Side-chain swaps in a minibinder against a Pseudomonas phage recombinase

The target is a predicted phage recombinase of the RecA/RadA family from Pseudomonas.

Target sequence: MATNYIEDGESLTLIAPAGGVVSGVPLAINTLMVVPLTTAAEGETFAGKPNGVWKLGCTAGLKAGVKVSLKAGALVADGTASSVPFGKLTADEAGGYAPALLIQQ

Starting binder sequence: SRRDARRMRRALREMRDLLKRVAPGDAGAIEEDMQRARNAVNQGDYEEALRIATFTMGQVFATYDLSDEVIATLERIRRRILRLYRRLQ

The predicted pose of the binder on its target:
């Protein structure tokens, strides 16, 4: 019997870091990539999704299926300096946005 | 309050102006996005305004190599918008 179970992990209860969090705008807590479901100030709890497909700001020209990372709240080419892996695009970037599947590394 | 909403619109204009200065090649797109954010304030949708502003800032950060000073200034403006959002709740 595992006595250390906490929750299923479908939605995480987290503490907002410096700068706060904004609903729908992804962030990394170190390497844990999440999309907040709620808006919260630094130090407050928030609900964050560690999975899902999200319509996000995206650098031009990235294609469906490519690996993308997060930098400053937007998707950039994987390997971009100072970025954190996000996941993969599920469709081509269009109009500065793309749908991306969040895949924890 | 109406005063906090006015302050939020002013902060959005400050952010727009700085973004357009540091990302002149995207000035038109920035103007469009930031107008949508100000329209959201006018409609009482303060979270949408904050979300649009945050995404627009992120697009510029991802596309342009900005100085640490410019980044810090934009983040300060964004945090002010977040504080105003909280007060308007």
């Amino acid at each position: 019997m595992a006595t250390n179970y906490i929750e299923d992990g479908e939605s995480l209860t987290l503490i907002a870091p410096a700068g706060g969090v904004v609903s729908g705008v992804p962030l990394a807590i170190n390497t844990l990539m999440v999309v907040p479901l709620t808006t919260a100030a630094e130090g407050e709890t928030f609900a964050g999704k560690p999975n899902g497909v999200w319509k996000l700001g995206c650098t031009a020209g990235l294609k469906a299926g490519v690996k993308v990372s997060l930098k400053a709240g937007a998707l950039v080419a994987d390997g971009t300096a100072s970025s954190v892996p996000f996941g993969k695009l599920t469709a081509d970037e269009a109009g500065g946005y793309a749908p991306a599947l969040l895949i924890q590394q | 309050s109406r005063r906090d909403a006015r302050r939020m619109r002013r902060a959005l204009r400050e952010m727009r102006d700085l973004l357009k200065r540091v990302a002149p090649g995207d000035a038109g797109a920035i103007e469009e996005d930031m107008q949508r954010a100000r329209n959201a304030v006018n409609q009482g949708d303060y979270e949408e305004a904050l979300r649009i502003a945050t995404f627009t800032m992120g697009q510029v950060f991802a596309t342009y190599d900005l100085s640490d000073e410019v980044i810090a200034t934009l983040e300060r403006i964004r945090r002010r918008i977040l504080r105003l959002y909280r007060r308007l709740q």

All structures and binding changes described here are computational predictions, not experimental observations.

Is A62Q worth making in the starting binder, which serves as the first reference? Probably not, since binding is predicted to fall. A62, in binder helix 3, only grazes target T59, K71, A74 and V76. Glutamine may be too large for that space, but this candidate cannot be placed reliably on the target, so its contacts are unknown.

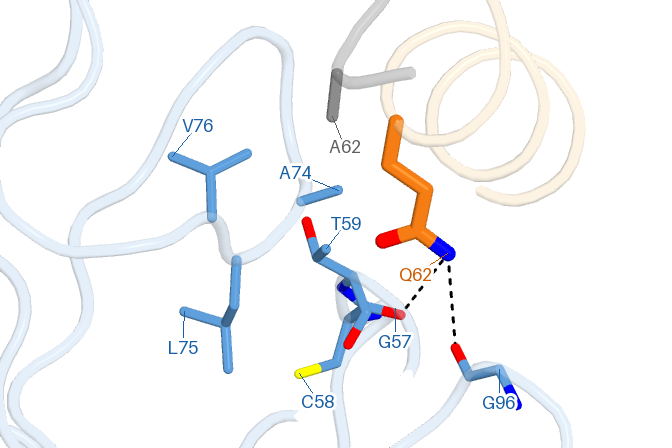
A62Q near target T59, A74 and V76, with the old side chain gray, the new one orange and target residues blue. Dashes in these pictures mark polar contacts in a single prediction; some don't hold up in repeat predictions, and the text doesn't count them.

Does R51Y make the binder hold the target better? No, it is predicted to bind worse. R51 in binder helix 3 forms a hydrogen bond to the backbone of target S23. No dependable complex emerges with tyrosine, whose rigid ring plausibly cannot reproduce the reach of a flexible arginine.

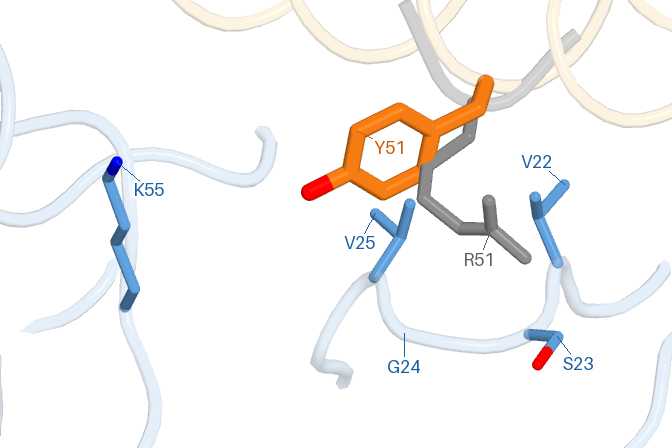
R51Y beside target V22, S23 and G24.

How does the R78P candidate compare with the reference? Its predicted affinity falls short. R78 in binder helix 4 donates a hydrogen bond to the backbone of target G19. Proline cannot do this and tends to disrupt helices. Either effect could contribute, though the candidate's bound arrangement is uncertain.

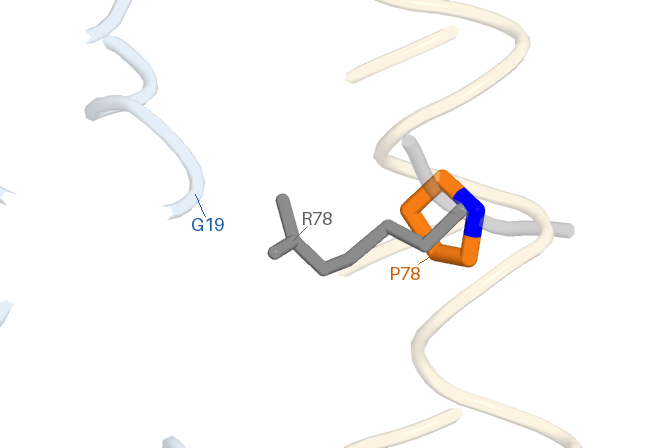
R78P beside target G19.

Would R78Q, at the same position, be worthwhile? Probably not, as weaker binding is expected here too. Glutamine suits a helix, yet this candidate also lacks a trustworthy placement. Together, the two swaps suggest that arginine's length or charge matters near target G19, beyond keeping the helix intact.

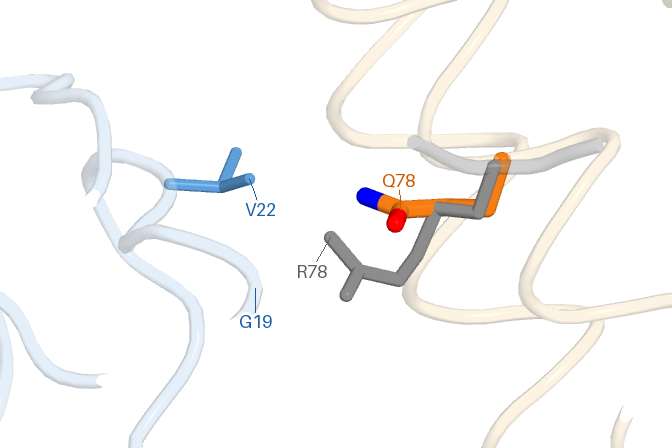
R78Q near target G19 and V22.

Does F55N improve binding? No, computed binding goes down. The ring of F55, in binder helix 3, rests against target V25 and L56. Asparagine's contacts cannot be assigned with confidence, but a small polar side chain is probably a poor partner for these hydrophobic residues.

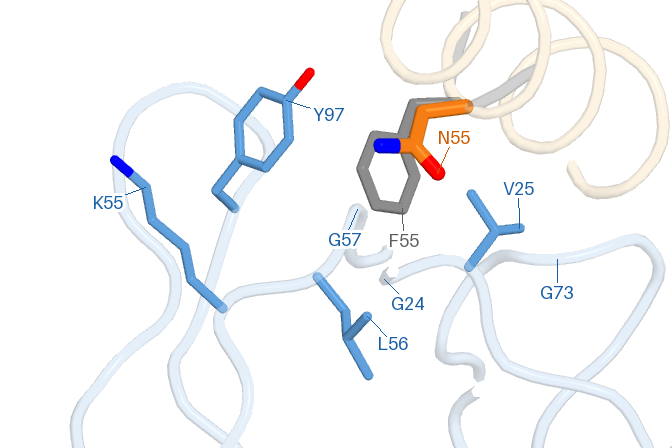
F55N near target V25, L56 and Y97.

Where does L50Q stand against the reference? It ranks lower in predicted affinity, so the starting design remains the reference. L50 in binder helix 3 lies against target V22. Glutamine presumably weakens that nonpolar pairing, although the modelled complex is too uncertain to show how.

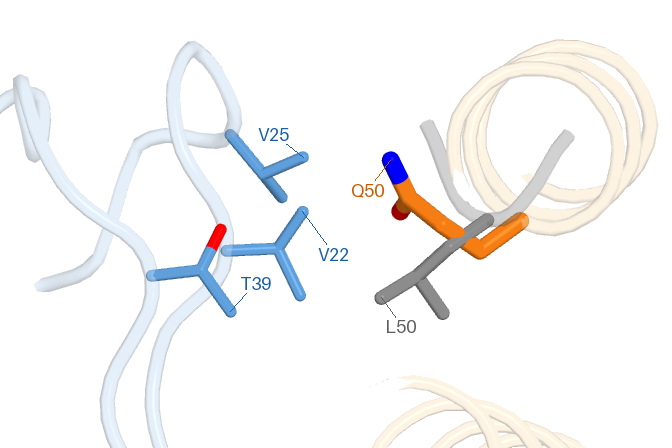
L50Q near target V22, V25 and T39.

Is G58N a swap worth making? Probably, yes, because a gain in binding is predicted. G58 in binder helix 3 makes only glancing contact with target K71, A72 and A74, whereas asparagine settles against the target loop at A72 and G73. Binder E47 also gains a hydrogen bond to target S23. The added side chain seems to fill space that glycine leaves empty, and this candidate becomes the reference.

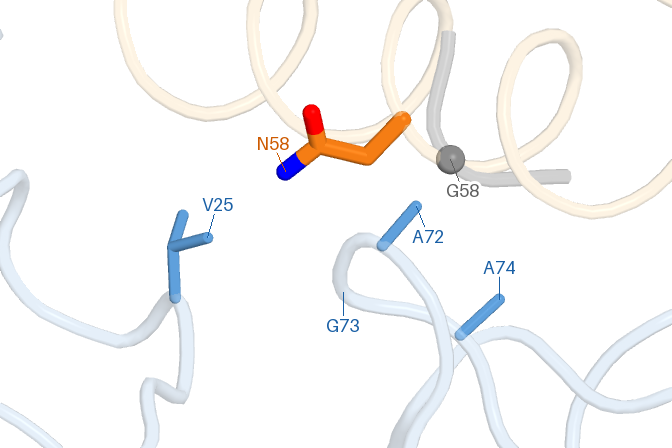
G58N beside target A72, G73 and A74.

Does adding L82F strengthen binding? Yes, predicted binding rises. L82 in binder helix 4 hardly reaches target G19 and T39, while phenylalanine spreads across target G20, V22, T39, A40 and A41. The broader coverage apparently outweighs a lost contact between binder R86 and target A41. The reference now carries G58N+L82F.

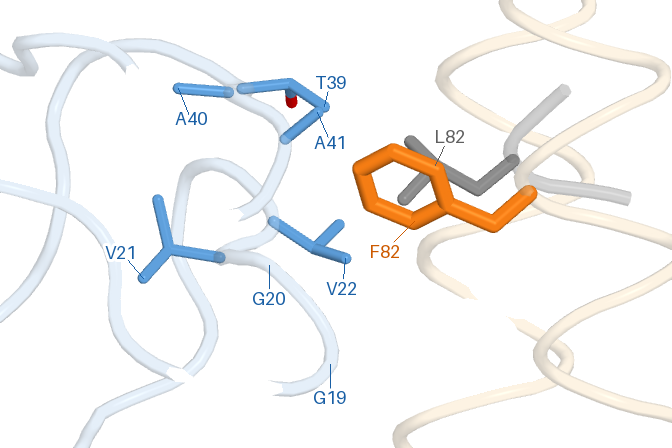
L82F among target G20, V22, T39, A40 and A41.

How does V70A compare in affinity? It is predicted to match the reference closely. Neither valine nor alanine makes lasting contact with the target from this position in binder helix 4, which probably explains why trimming it matters so little. The swap is not kept.

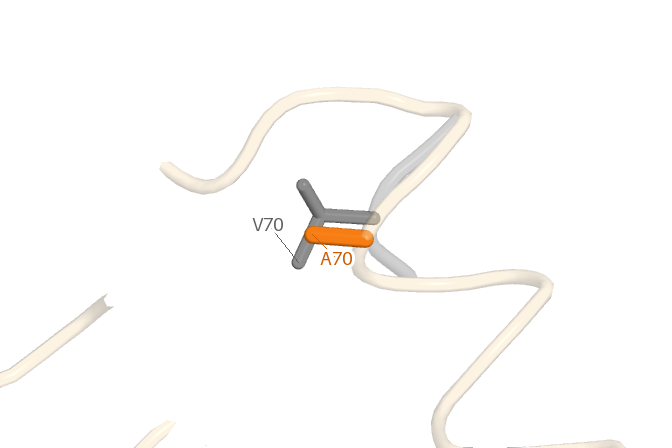
V70A, with no target residue close enough to be drawn.

Is there reason to make Q59V? Very likely, as a large gain in binding is predicted. In the reference, Q59 of binder helix 3 touches target G57 and forms hydrogen bonds to target Y97 and the G96 backbone. Valine gives up both bonds and sits against target G57 and C58, while binder F55 gains contacts with target P26, G57 and Y97. The compact nonpolar side chain may let the neighboring ring seat more fully, repaying the lost bonds. The reference becomes G58N+Q59V+L82F.

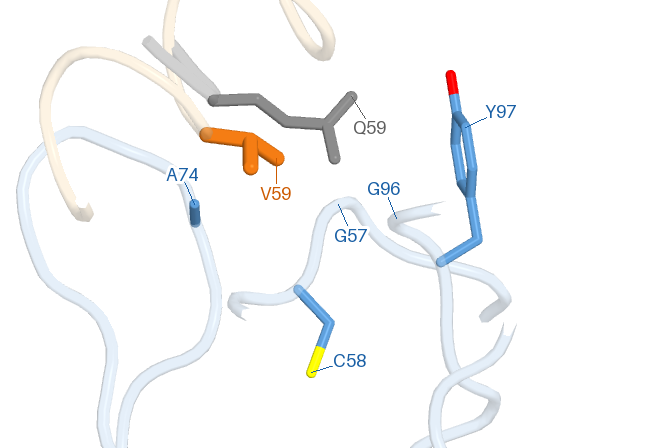
Q59V near target G57, C58, G96 and Y97.

Does F55L give tighter binding? No, the prediction is weaker binding. Binder F55 now spans target G24, V25, P26, L56, G57 and Y97, of which leucine retains only V25 and Y97. Binder R51 gains packing against target S23, but binder N58, V59 and F82 lose, respectively, a hydrogen bond to the target G73 backbone and contacts with target C58 and A40. Taken with F55N, this suggests that the site needs a broad ring as well as hydrophobicity. F55 stays.

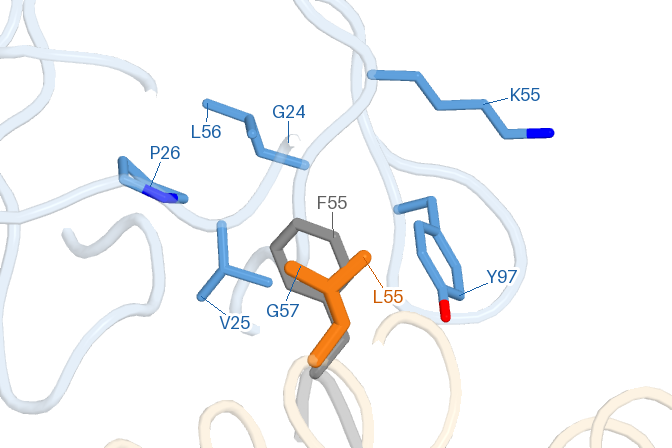
F55L among target V25, P26, L56, G57 and Y97.

How does R86M measure up to the reference? Their computed affinities are about the same. R86 in binder helix 4 forms a salt bridge with target E44, while methionine merely brushes target A41 and E44. The bridge seems to add little, perhaps because water competes well for both charges. The reference is unchanged.

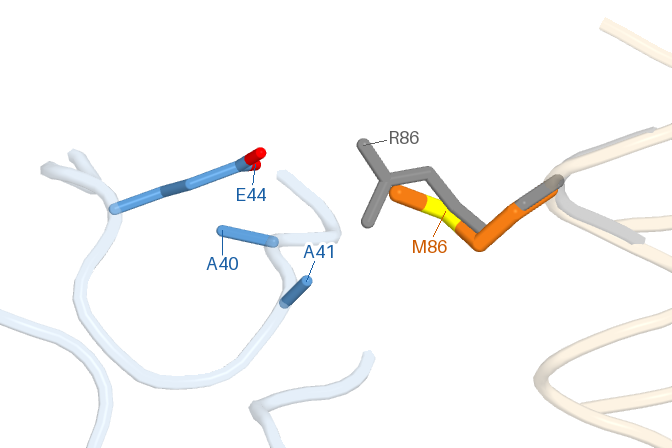
R86M near target A40, A41 and E44.

Would A62V pay off? Probably not, since binding is expected to drop. Valine turns the light contacts of binder A62 into firmer ones with target T59, K71, A74 and V76. However, binder R78 loses its hydrogen bond to target G19, and binder F82 loses touch with target A40. Extra bulk on helix 3 may shift the binder at the expense of helix 4, and the swap is set aside.

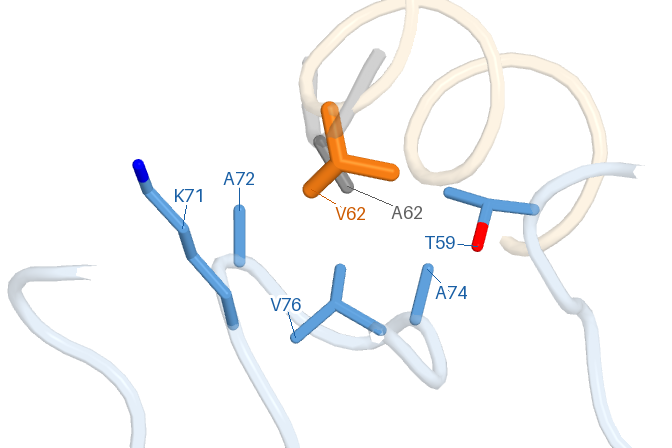
A62V among target T59, K71, A74 and V76.

Does T54W help the binder grip the target? No, predicted binding stays about the same. T54 in binder helix 3 meets target V25, and tryptophan reaches target V22 as well. That gain may be offset by the loss of binder R78's hydrogen bond to target G19 and binder F82's contact with target A40. Threonine is retained.

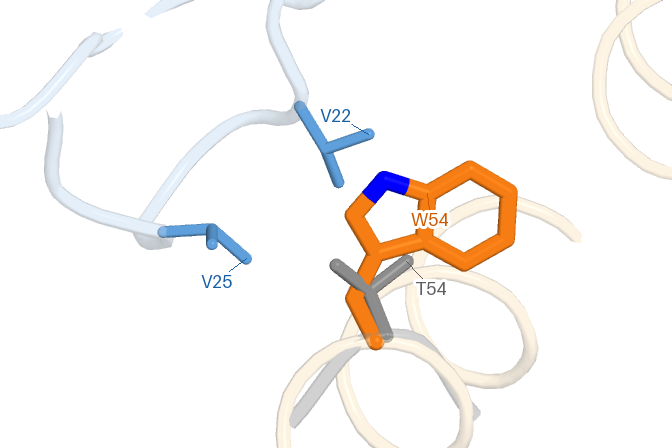
T54W beside target V22 and V25.

How does E47H fare against the reference? It falls short in modelled affinity. E47 in binder helix 3 forms hydrogen bonds to target S23 and T39. Histidine keeps the T39 bond but only leans against S23, and binder R51 loses its hydrogen bonds to that serine's backbone and side chain. Glutamate appears to support a small polar network here, and it stays.

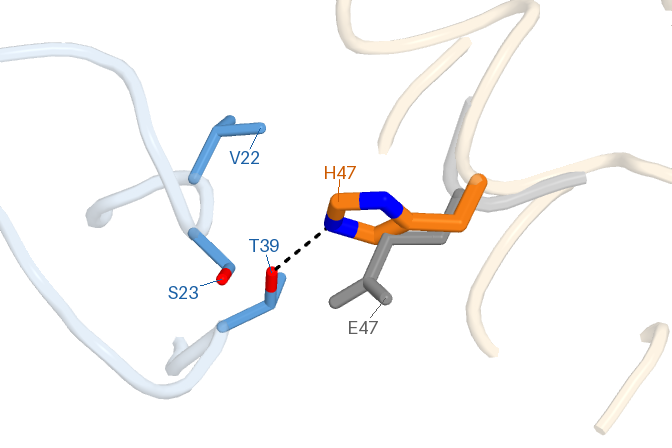
E47H near target V22, S23 and T39.

Is A62Q worth making now that the reference carries G58N+Q59V+L82F? Very unlikely, given a large predicted fall in binding. Where alanine skims the target, glutamine forms a hydrogen bond to target T59 and presses against target V76. Meanwhile, binder E47 and R51 each lose a hydrogen bond to target S23, and binder F55 loses contact with target G24. As with valine, a larger residue here seems to gain local contacts by disturbing the fit elsewhere.

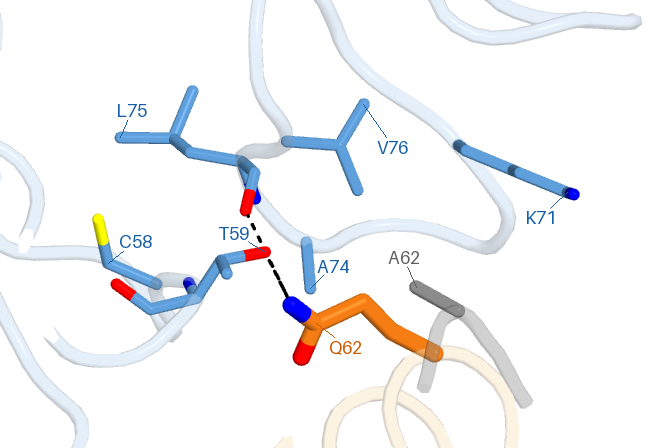
A62Q near target T59, K71, A74 and V76.

The best design overall is G58N+Q59V+L82F, which has a confidently modelled interface and is predicted to bind far better than the start.

Final binder sequence: SRRDARRMRRALREMRDLLKRVAPGDAGAIEEDMQRARNAVNQGDYEEALRIATFTMNVVFATYDLSDEVIATLERIRRRIFRLYRRLQ

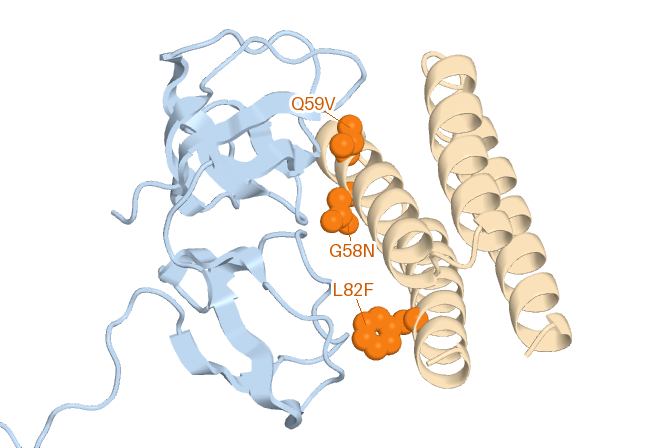
The final complex, with the target pale blue, the binder pale orange and the side chains from G58N+Q59V+L82F as orange spheres.

The predictions favor a binder that meets this target with a close-fitting, largely nonpolar face on helices 3 and 4. On the binder, that means an aromatic F55 over target V25, L56 and Y97, a compact nonpolar V59 beside it, a hydrophobic L50 against target V22, and a broad F82 ring across target T39 to A41. The preferred polar binder residues are N58 at the target's A72 and G73 loop, E47 and R51 around target S23, and R78 near target G19.

Binder positions 54, 70 and 86 tolerate the swaps tried, without predicted benefit. The predictions argue against enlarging binder A62, shrinking F55, making L50 polar, or replacing the charged E47, R51 and R78. They reward an added contact only when it costs little elsewhere in the interface.